The target is a histidine kinase from a Hyphomonadaceae bacterium, possibly a single domain of it: MRVIDVLQGKQASLITIFADRPLAEAIALMSAHQVGSVVATDLAGKPIGIITEPDIVSVVAAGGAASLSQRLCAAMRAPAPTCDPDDSVAHALALMTRSRVRYLLAARDGRTFGLVSIGDLVKARLESAELESRVLRDMARGAVLARA

The starting antibody Fv, numbered sequentially along each chain: VH: QVQLQQSDAELVKPGASVKISCKASGYTSGRNRIHWAKQKPEQGLEWIGYINLDDGETKYNEKFKGKATLTADKSSSTAYMQLNSLTSEDSAVYFCKRGNVSHWGQGTTLTVSS VL: DIQMTQSPASLSVSVGETVTITCRASENIFYALAWYQQKQGKSPQLLVYAASILEDGVPSRFSGSGSGTQYSLKINSLQSEDFGSYYCQHYKGGLQTFGGGTRLEIK

Modelled complex:
Amino acid sequence: MRVIDVLQGKQASLITIFADRPLAEAIALMSAHQVGSVVATDLAGKPIGIITEPDIVSVVAAGGAASLSQRLCAAMRAPAPTCDPDDSVAHALALMTRSRVRYLLAARDGRTFGLVSIGDLVKARLESAELESRVLRDMARGAVLARA
Amino acid sequence: QVQLQQSDAELVKPGASVKISCKASGYTSGRNRIHWAKQKPEQGLEWIGYINLDDGETKYNEKFKGKATLTADKSSSTAYMQLNSLTSEDSAVYFCKRGNVSHWGQGTTLTVSS
Amino acid sequence: DIQMTQSPASLSVSVGETVTITCRASENIFYALAWYQQKQGKSPQLLVYAASILEDGVPSRFSGSGSGTQYSLKINSLQSEDFGSYYCQHYKGGLQTFGGGTRLEIK
Repeated sequence: MRVIDVLQGKQASLITIFADRPLAEAIALMSAHQVGSVVATDLAGKPIGIITEPDIVSVVAAGGAASLSQRLCAAMRAPAPTCDPDDSVAHALALMTRSRVRYLLAARDGRTFGLVSIGDLVKARLESAELESRVLRDMARGAVLARA
Repeated sequence: QVQLQQSDAELVKPGASVKISCKASGYTSGRNRIHWAKQKPEQGLEWIGYINLDDGETKYNEKFKGKATLTADKSSSTAYMQLNSLTSEDSAVYFCKRGNVSHWGQGTTLTVSS
Repeated sequence: DIQMTQSPASLSVSVGETVTITCRASENIFYALAWYQQKQGKSPQLLVYAASILEDGVPSRFSGSGSGTQYSLKINSLQSEDFGSYYCQHYKGGLQTFGGGTRLEIK
């Protein structure tokens, strides 16, 4: 299973915001979509970073409510951590672990395909493992029935 | 994308109870809350509360505590709202919606006829 | 409870005019504001969320702005299909309160 397969199963649009906007606006955007992260863009719409709920918690913990007027570019993770859309789910999970990130922007040759979370990839891996387990049980059941 | 399908219109007598359903379909990647709102004819919208389809967490507008009860069936991705002790003031269109700002269900018209 | 005060309650305008609808919150809602259009007999349709972000498929003549307690929806060059009711909604803290609505009628 590849990252692009997970993105197609999500059928979720990439959620973006201009990096010069206030942090509070990114929070309102996250809340609107019920997501834990959004992609920050430059004026041309090119992805340049990711802002996450933990990043926001850290900023507020350090500077209180006044910090919510800061621009996203001051708080975002930049450059945006990326993977190839044809990477396996296992490879992307390993990359997240090594890089200590919970999100990856799937991109190739300047094209953006979407954003995947660690939760998205874990869910996809669990579903894949469950399907494989069902296939193995069905094959074993067929072998038992054939001997009977 | 989440799509919401609500149950059909209801005509009920005062004092009765009614249960309105809202079936969610499609993938969700965030918090899976179904919100309910009331709209009386030619009046504004009024938030009733929400239920989280994943864990059953609820929150109510104080105005609707005792009037509305929110439940869910996770296996069918269906939220329910039961309205009790119906009066003519409960006649309205009731909407469900996913999350804070997403698409709304088509609405369920409730008519309480005395 | 956060109160949402929406104005005007109704507005009669001609096609081609520019319309501004305002919404005041009783406390800072930190851009957690949406605008909806509702045609008679239909569900509300999302226009703007996070105060200024246009929903996909919404014409660019619609725009949202504001911060703190004061927010606005602007419709440039009004079209005949824009008549109907408009509502603001806050969603701060996962709670929701709607403005009283604005009925937009074509003169």

All structures and outcomes here are computed predictions, and none has been confirmed by experiment.

## Round 1

What happens when light Tyr49Phe is combined with light Tyr91Leu?

Prediction: The modelled interaction gets far weaker, and the starting design remains the current lead. Framework Tyr49 lies against target Leu29, Ala32 and His33 and hydrogen-bonds to His33. Tyr91, in CDR-L3, covers target Ala28, Ser31 and Ala32 and hydrogen-bonds to the Ala28 backbone. Both hydroxyls disappear and no reliable pose emerges, though neither loss can be singled out.

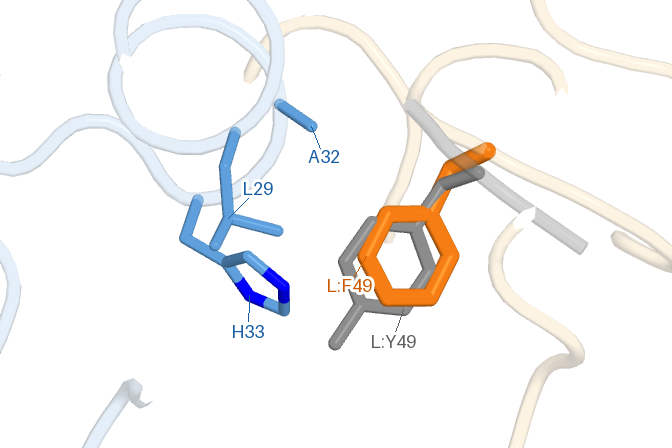
Light Tyr49Phe beside target Leu29, Ala32 and His33, with the old side chain gray, the new one orange and target residues blue. These views use one predicted model apiece and draw its polar contacts as dashes; some don't hold up in repeat predictions, and the text doesn't count them.

## Round 2

How does the design respond to heavy Ser29Glu with light Ser52Gly?

Prediction: It ranks about the same, and neither is kept. In CDR-H1, Ser29 grazes target Gln34, whereas glutamate sits near the like charge of target Asp120. In CDR-L2, glycine gives up serine's hydrogen bond to target Glu25, which suggests that this bond contributes little.

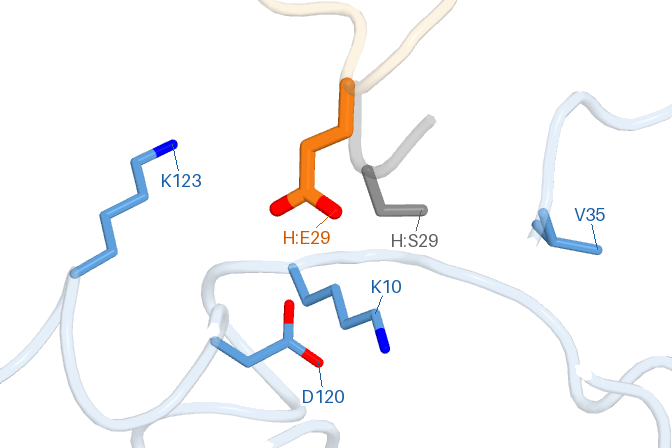
Heavy Ser29Glu with target Lys10, Val35, Asp120 and Lys123.

## Round 3

What do heavy Ser102Phe and light Phe30Asp do together?

Prediction: The pair is predicted to boost binding, and this becomes the current lead. In CDR-H3, Ser102 has no lasting contact, while phenylalanine reaches target Ala32 and His33. In CDR-L1, Asp30 keeps the old ring's contact with target Ala24 but loses target Leu68. The added surface at heavy 102 is a plausible cause, but the two effects are not separated.

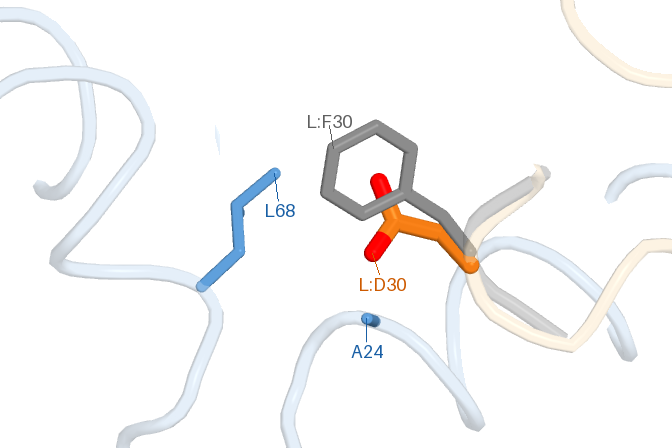
Light Phe30Asp with target Ala24 and Leu68.

## Round 4

What follows from heavy Phe102Ile alone?

Prediction: The variant is expected to be a weaker binder, so Phe102 stays. Isoleucine touches the same target residues, Ala32 and His33, so the contacts alone do not explain the drop. A flat ring may fit against the histidine better than a branched chain does.

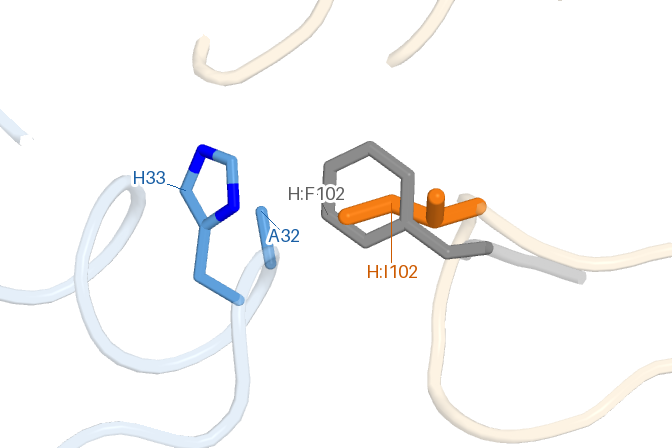
Heavy Phe102Ile with target Ala32 and His33.

## Round 5

Where do heavy Ser29Leu and heavy Arg33Asn leave the design?

Prediction: It ranks worse, and the current lead holds. Leucine meets target Ala12 and Val35, where serine has no steady partner in this comparison. Also in CDR-H1, Asn33 only brushes target Gln34, as arginine does. The decline has no evident source in these contacts.

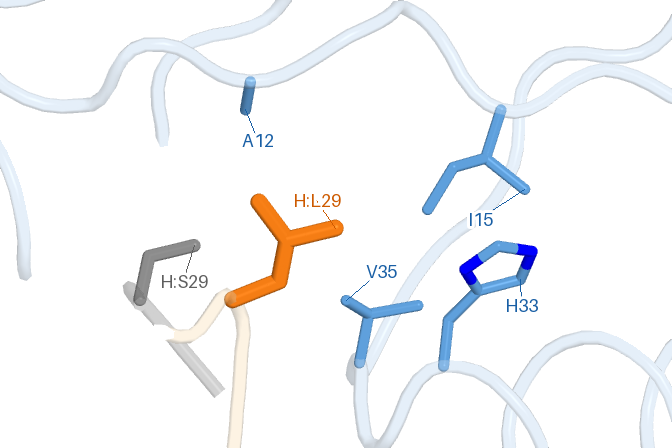
Heavy Ser29Leu with target Ala12, Ile15, His33 and Val35, the old binder laid onto the new pose.

## Round 6

What is the effect of light Ser52Arg?

Prediction: The modelled interaction gets stronger, and Arg52 is carried forward. Serine by now only skims target Glu25, while arginine lies along it and forms a salt bridge. The longer reach and charge pairing appear to outweigh the nearby positive charge of target Arg21.

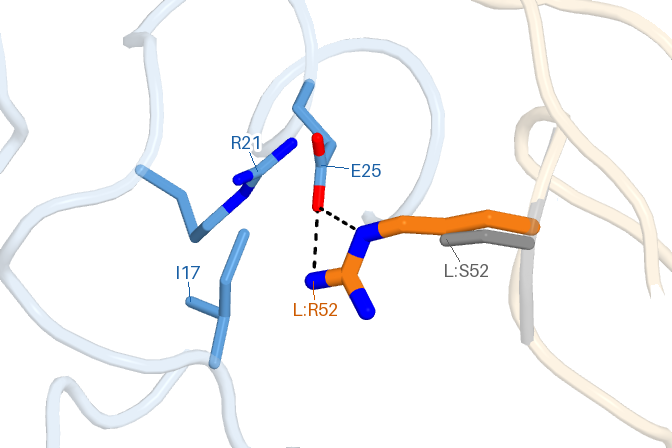
Light Ser52Arg with target Ile17, Arg21 and Glu25.

## Round 7

How do heavy Val101Phe and light Tyr31Trp fare?

Prediction: They are predicted to diminish binding sharply, and both are dropped. Val101, in CDR-H3, rests against target Ala32, and Tyr31, in CDR-L1, spans target Pro22, Ala24 and Glu25. The variant cannot be placed with confidence. Both replacements are bulkier, so crowding at either site is possible.

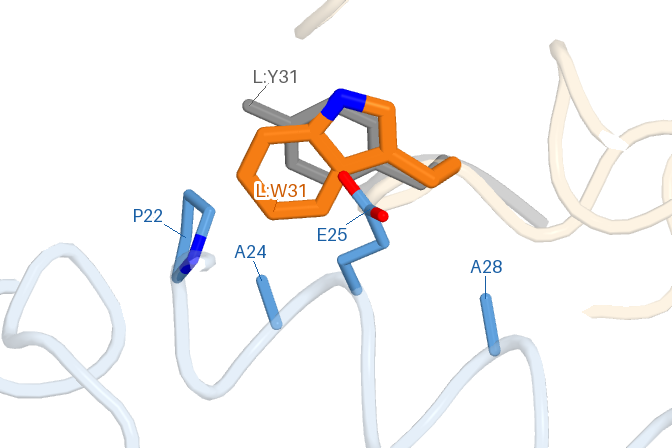
Light Tyr31Trp with target Pro22, Ala24, Glu25 and Ala28, the variant laid onto the earlier design's pose.

## Round 8

What comes of pairing heavy Arg31Lys with light Ile53Tyr?

Prediction: This design is expected to be a stronger binder and becomes the current lead. In CDR-L2, tyrosine preserves isoleucine's contact with target Leu29, extends over target Glu25 and hydrogen-bonds to it. Light Ala50 also regains contact with Leu29. In CDR-H1, Lys31 retains arginine's faint touch on target Gln34 and loses that on target Glu53. Tyrosine, offering both a ring and a hydroxyl, is the likelier contributor, although it is not tested alone.

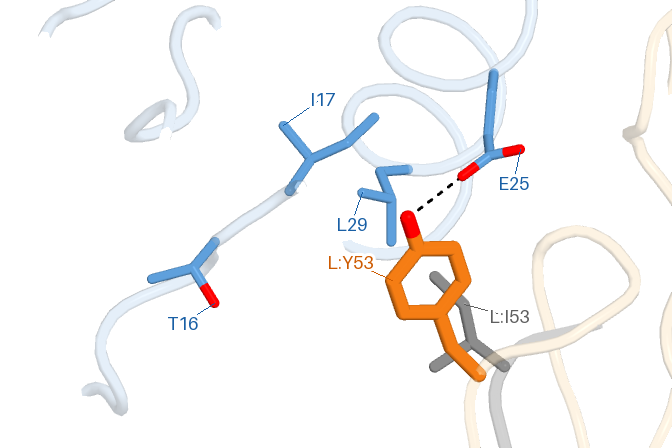
Light Ile53Tyr with target Thr16, Ile17, Glu25 and Leu29.

## Round 9

What about heavy Thr28Ile together with heavy Ser29Arg?

Prediction: The ranking is essentially unchanged, and neither is adopted. Position 28, in CDR-H1, makes no sustained contact as either residue. Arg29 trades serine's glancing contact with target Gln34 for contact with target Val35, but approaches positively charged target Lys10. These effects may cancel, or both may be small.

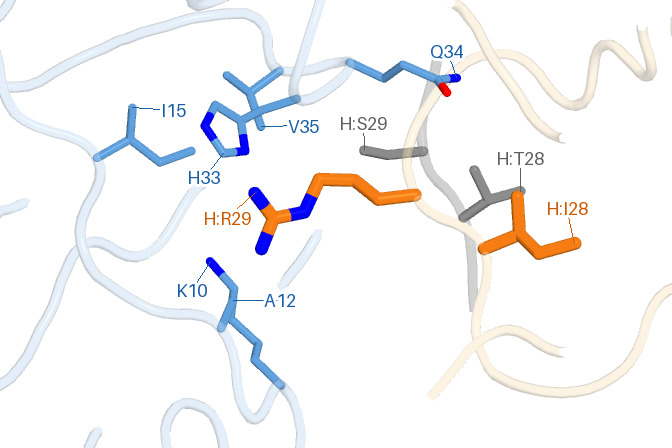
Heavy Ser29Arg and Thr28Ile with target Lys10, Ala12, Ile15, His33, Gln34 and Val35.

## Round 10

What does light Tyr91Lys do by itself?

Prediction: The variant ranks far worse, so Tyr91 remains. With the ring over target Ala28, Ser31 and Ala32 gone, along with its backbone hydrogen bond, no dependable pose is found. A flexible, charged chain is probably a poor substitute on this small, uncharged stretch of helix.

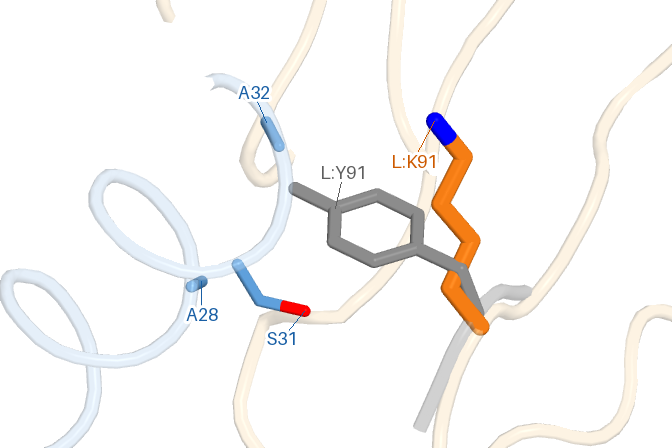
Light Tyr91Lys with target Ala28, Ser31 and Ala32, the variant laid onto the earlier design's pose.

## Round 11

And heavy Ser29Arg on its own?

Prediction: The modelled interaction holds about level, and Ser29 stays. Arginine again replaces a marginal contact with target Gln34 and comes near target Lys10, this time without engaging Val35. Together with round 2, this suggests that charge at this position matters little.

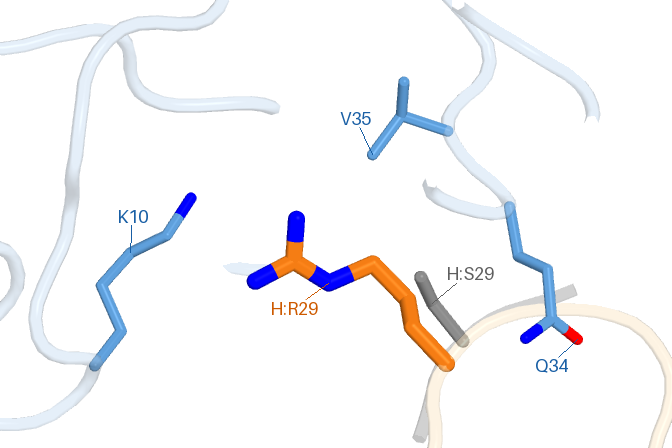
Heavy Ser29Arg with target Lys10, Gln34 and Val35.

## Round 12

How does light Asp30Glu combine with light Tyr91Leu?

Prediction: The combination is predicted to diminish binding and is set aside. Glu30 only skims target Ala24, Ala28 and Leu68, where aspartate rests against Ala24. Leu91 loses tyrosine's hydrogen bond and packing, merely grazing target Ser31. Heavy Tyr27 picks up target Lys10, and heavy Lys31 and Asn100 pick up target Gln34, but these gains apparently do not compensate.

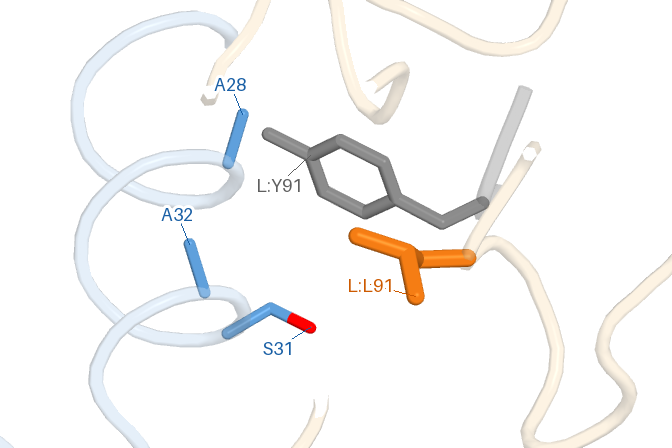
Light Tyr91Leu with target Ala28, Ser31 and Ala32.

## Round 13

What results from heavy Phe102Trp with light Tyr91Ile?

Prediction: A much weaker binder is expected, and the current lead stands. Tryptophan maintains phenylalanine's contacts with target Ala32 and His33. Ile91 loses target Ala28 and Ala32, hydrogen bond included, and hardly reaches Ser31. That points toward position 91, though tryptophan may have a cost too.

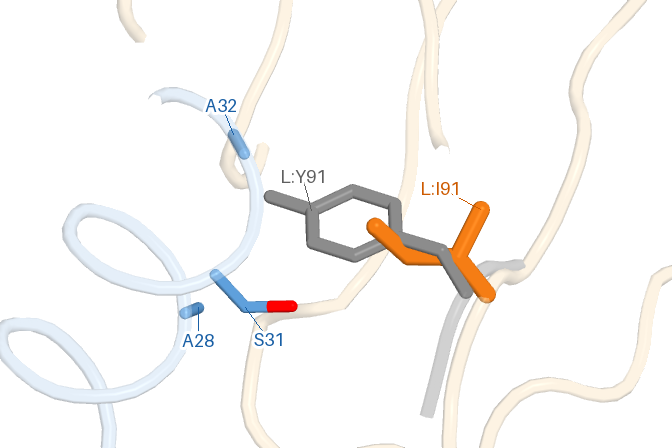
Light Tyr91Ile with target Ala28, Ser31 and Ala32.

## Round 14

What changes with light Tyr31Asn?

Prediction: The design ranks far worse, so Tyr31 is retained. Tyrosine covers target Pro22, Ala24 and Glu25, and with asparagine the pose becomes uncertain. A short amide presumably cannot supply that surface. Since the tryptophan variant in round 7 also fares poorly, fit may matter more than sheer size.

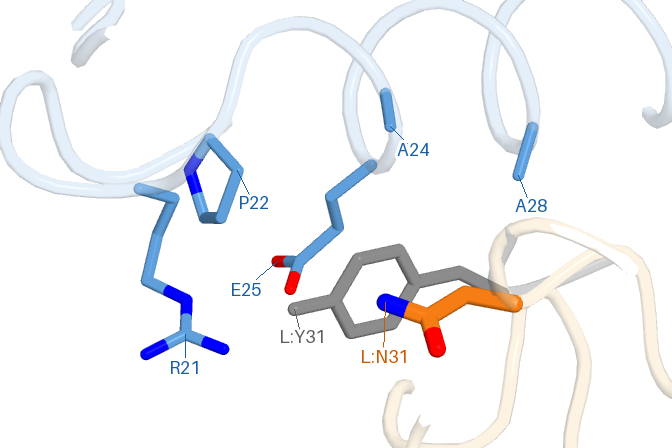
Light Tyr31Asn with target Arg21, Pro22, Ala24, Glu25 and Ala28, the variant laid onto the earlier design's pose.

## Round 15

What is the outcome of light Asp30Tyr with light Arg52Glu?

Prediction: Expected binding is much the same, and neither is kept. Tyr30 contacts target Ala24 just as aspartate does. Glu52 still lies along target Glu25, now as a like charge, and its salt bridge goes to target Arg21 instead. With opposite charges side by side on the target, either sign may find a partner, although Tyr30 could be masking a difference.

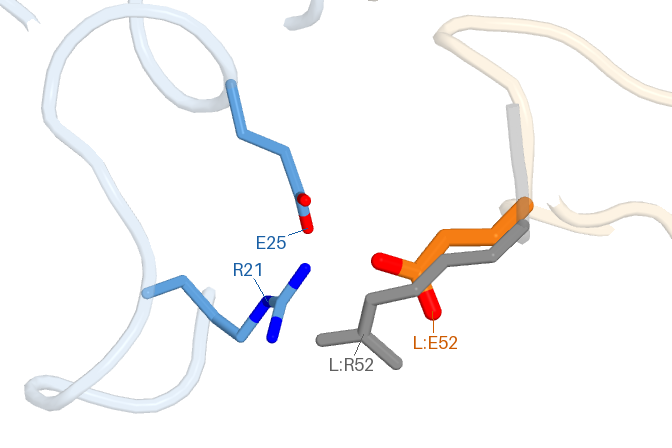
Light Arg52Glu with target Arg21 and Glu25.

## Round 16

How do heavy Phe102Tyr and light Tyr91Lys perform together?

Prediction: The modelled interaction gets much weaker, and both are discarded. Phe102 meets target Ala32 and His33 and Tyr91 covers the adjoining helix surface, but the variant yields no trustworthy arrangement. Lys91 alone does the same in round 10, so little can be concluded about Tyr102.

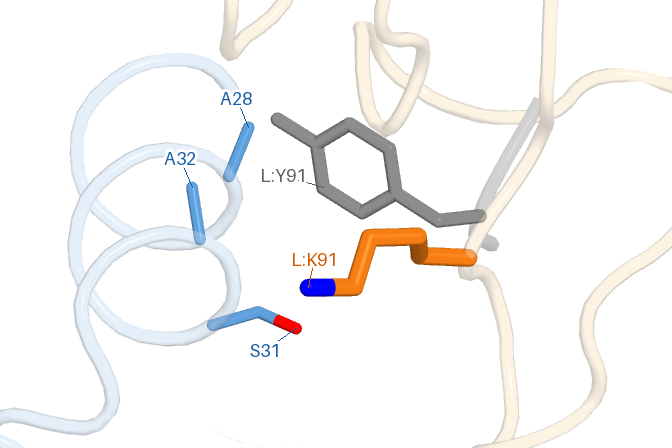
Light Tyr91Lys with target Ala28, Ser31 and Ala32.

## What the target wants

The best design comes from round 8 and carries heavy Arg31Lys and Ser102Phe with light Phe30Asp, Ser52Arg and Ile53Tyr. It ranks far better than the start, and its interface is predicted with confidence.

Its sequence is: VH: QVQLQQSDAELVKPGASVKISCKASGYTSGKNRIHWAKQKPEQGLEWIGYINLDDGETKYNEKFKGKATLTADKSSSTAYMQLNSLTSEDSAVYFCKRGNVFHWGQGTTLTVSS VL: DIQMTQSPASLSVSVGETVTITCRASENIDYALAWYQQKQGKSPQLLVYAARYLEDGVPSRFSGSGSGTQYSLKINSLQSEDFGSYYCQHYKGGLQTFGGGTRLEIK

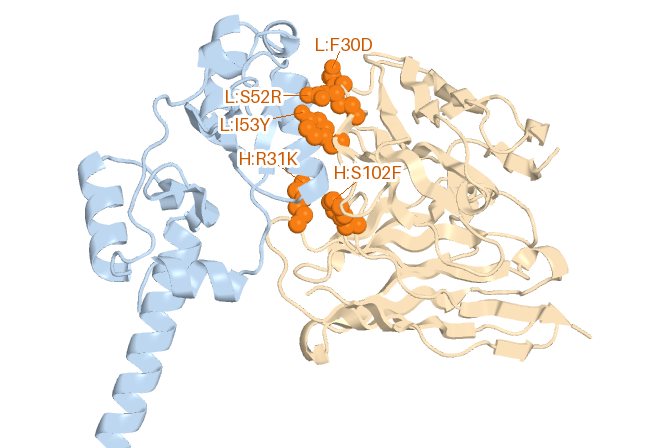
The final complex, with the target pale blue, the binder pale orange and side chains that differ from the start as orange spheres.

The predictions favor covering the target helix from Ala24 to His33 with well-fitted aromatic side chains. Light Tyr91 and Tyr31 have the clearest support, since single substitutions at either cost a great deal. Light Tyr49 and Tyr53 each combine packing with a hydrogen bond, to target His33 and Glu25 respectively, though neither is tested alone. Heavy 102 prefers phenylalanine to isoleucine. Heavy Asn100 hydrogen-bonds to target Ser31, while compact heavy Val101 and light Ala50 sit close against the helix.

Beside target Arg21 and Glu25, the predictions favor a long, charged side chain at light 52, with arginine best supported. Light 30 appears to accept varied chemistry, and no variant at heavy 28 or 29 brings a gain. The changes to avoid are aliphatic or charged replacements for light Tyr91, a small polar residue at light 31, and enlarging light 31 and heavy 101 together.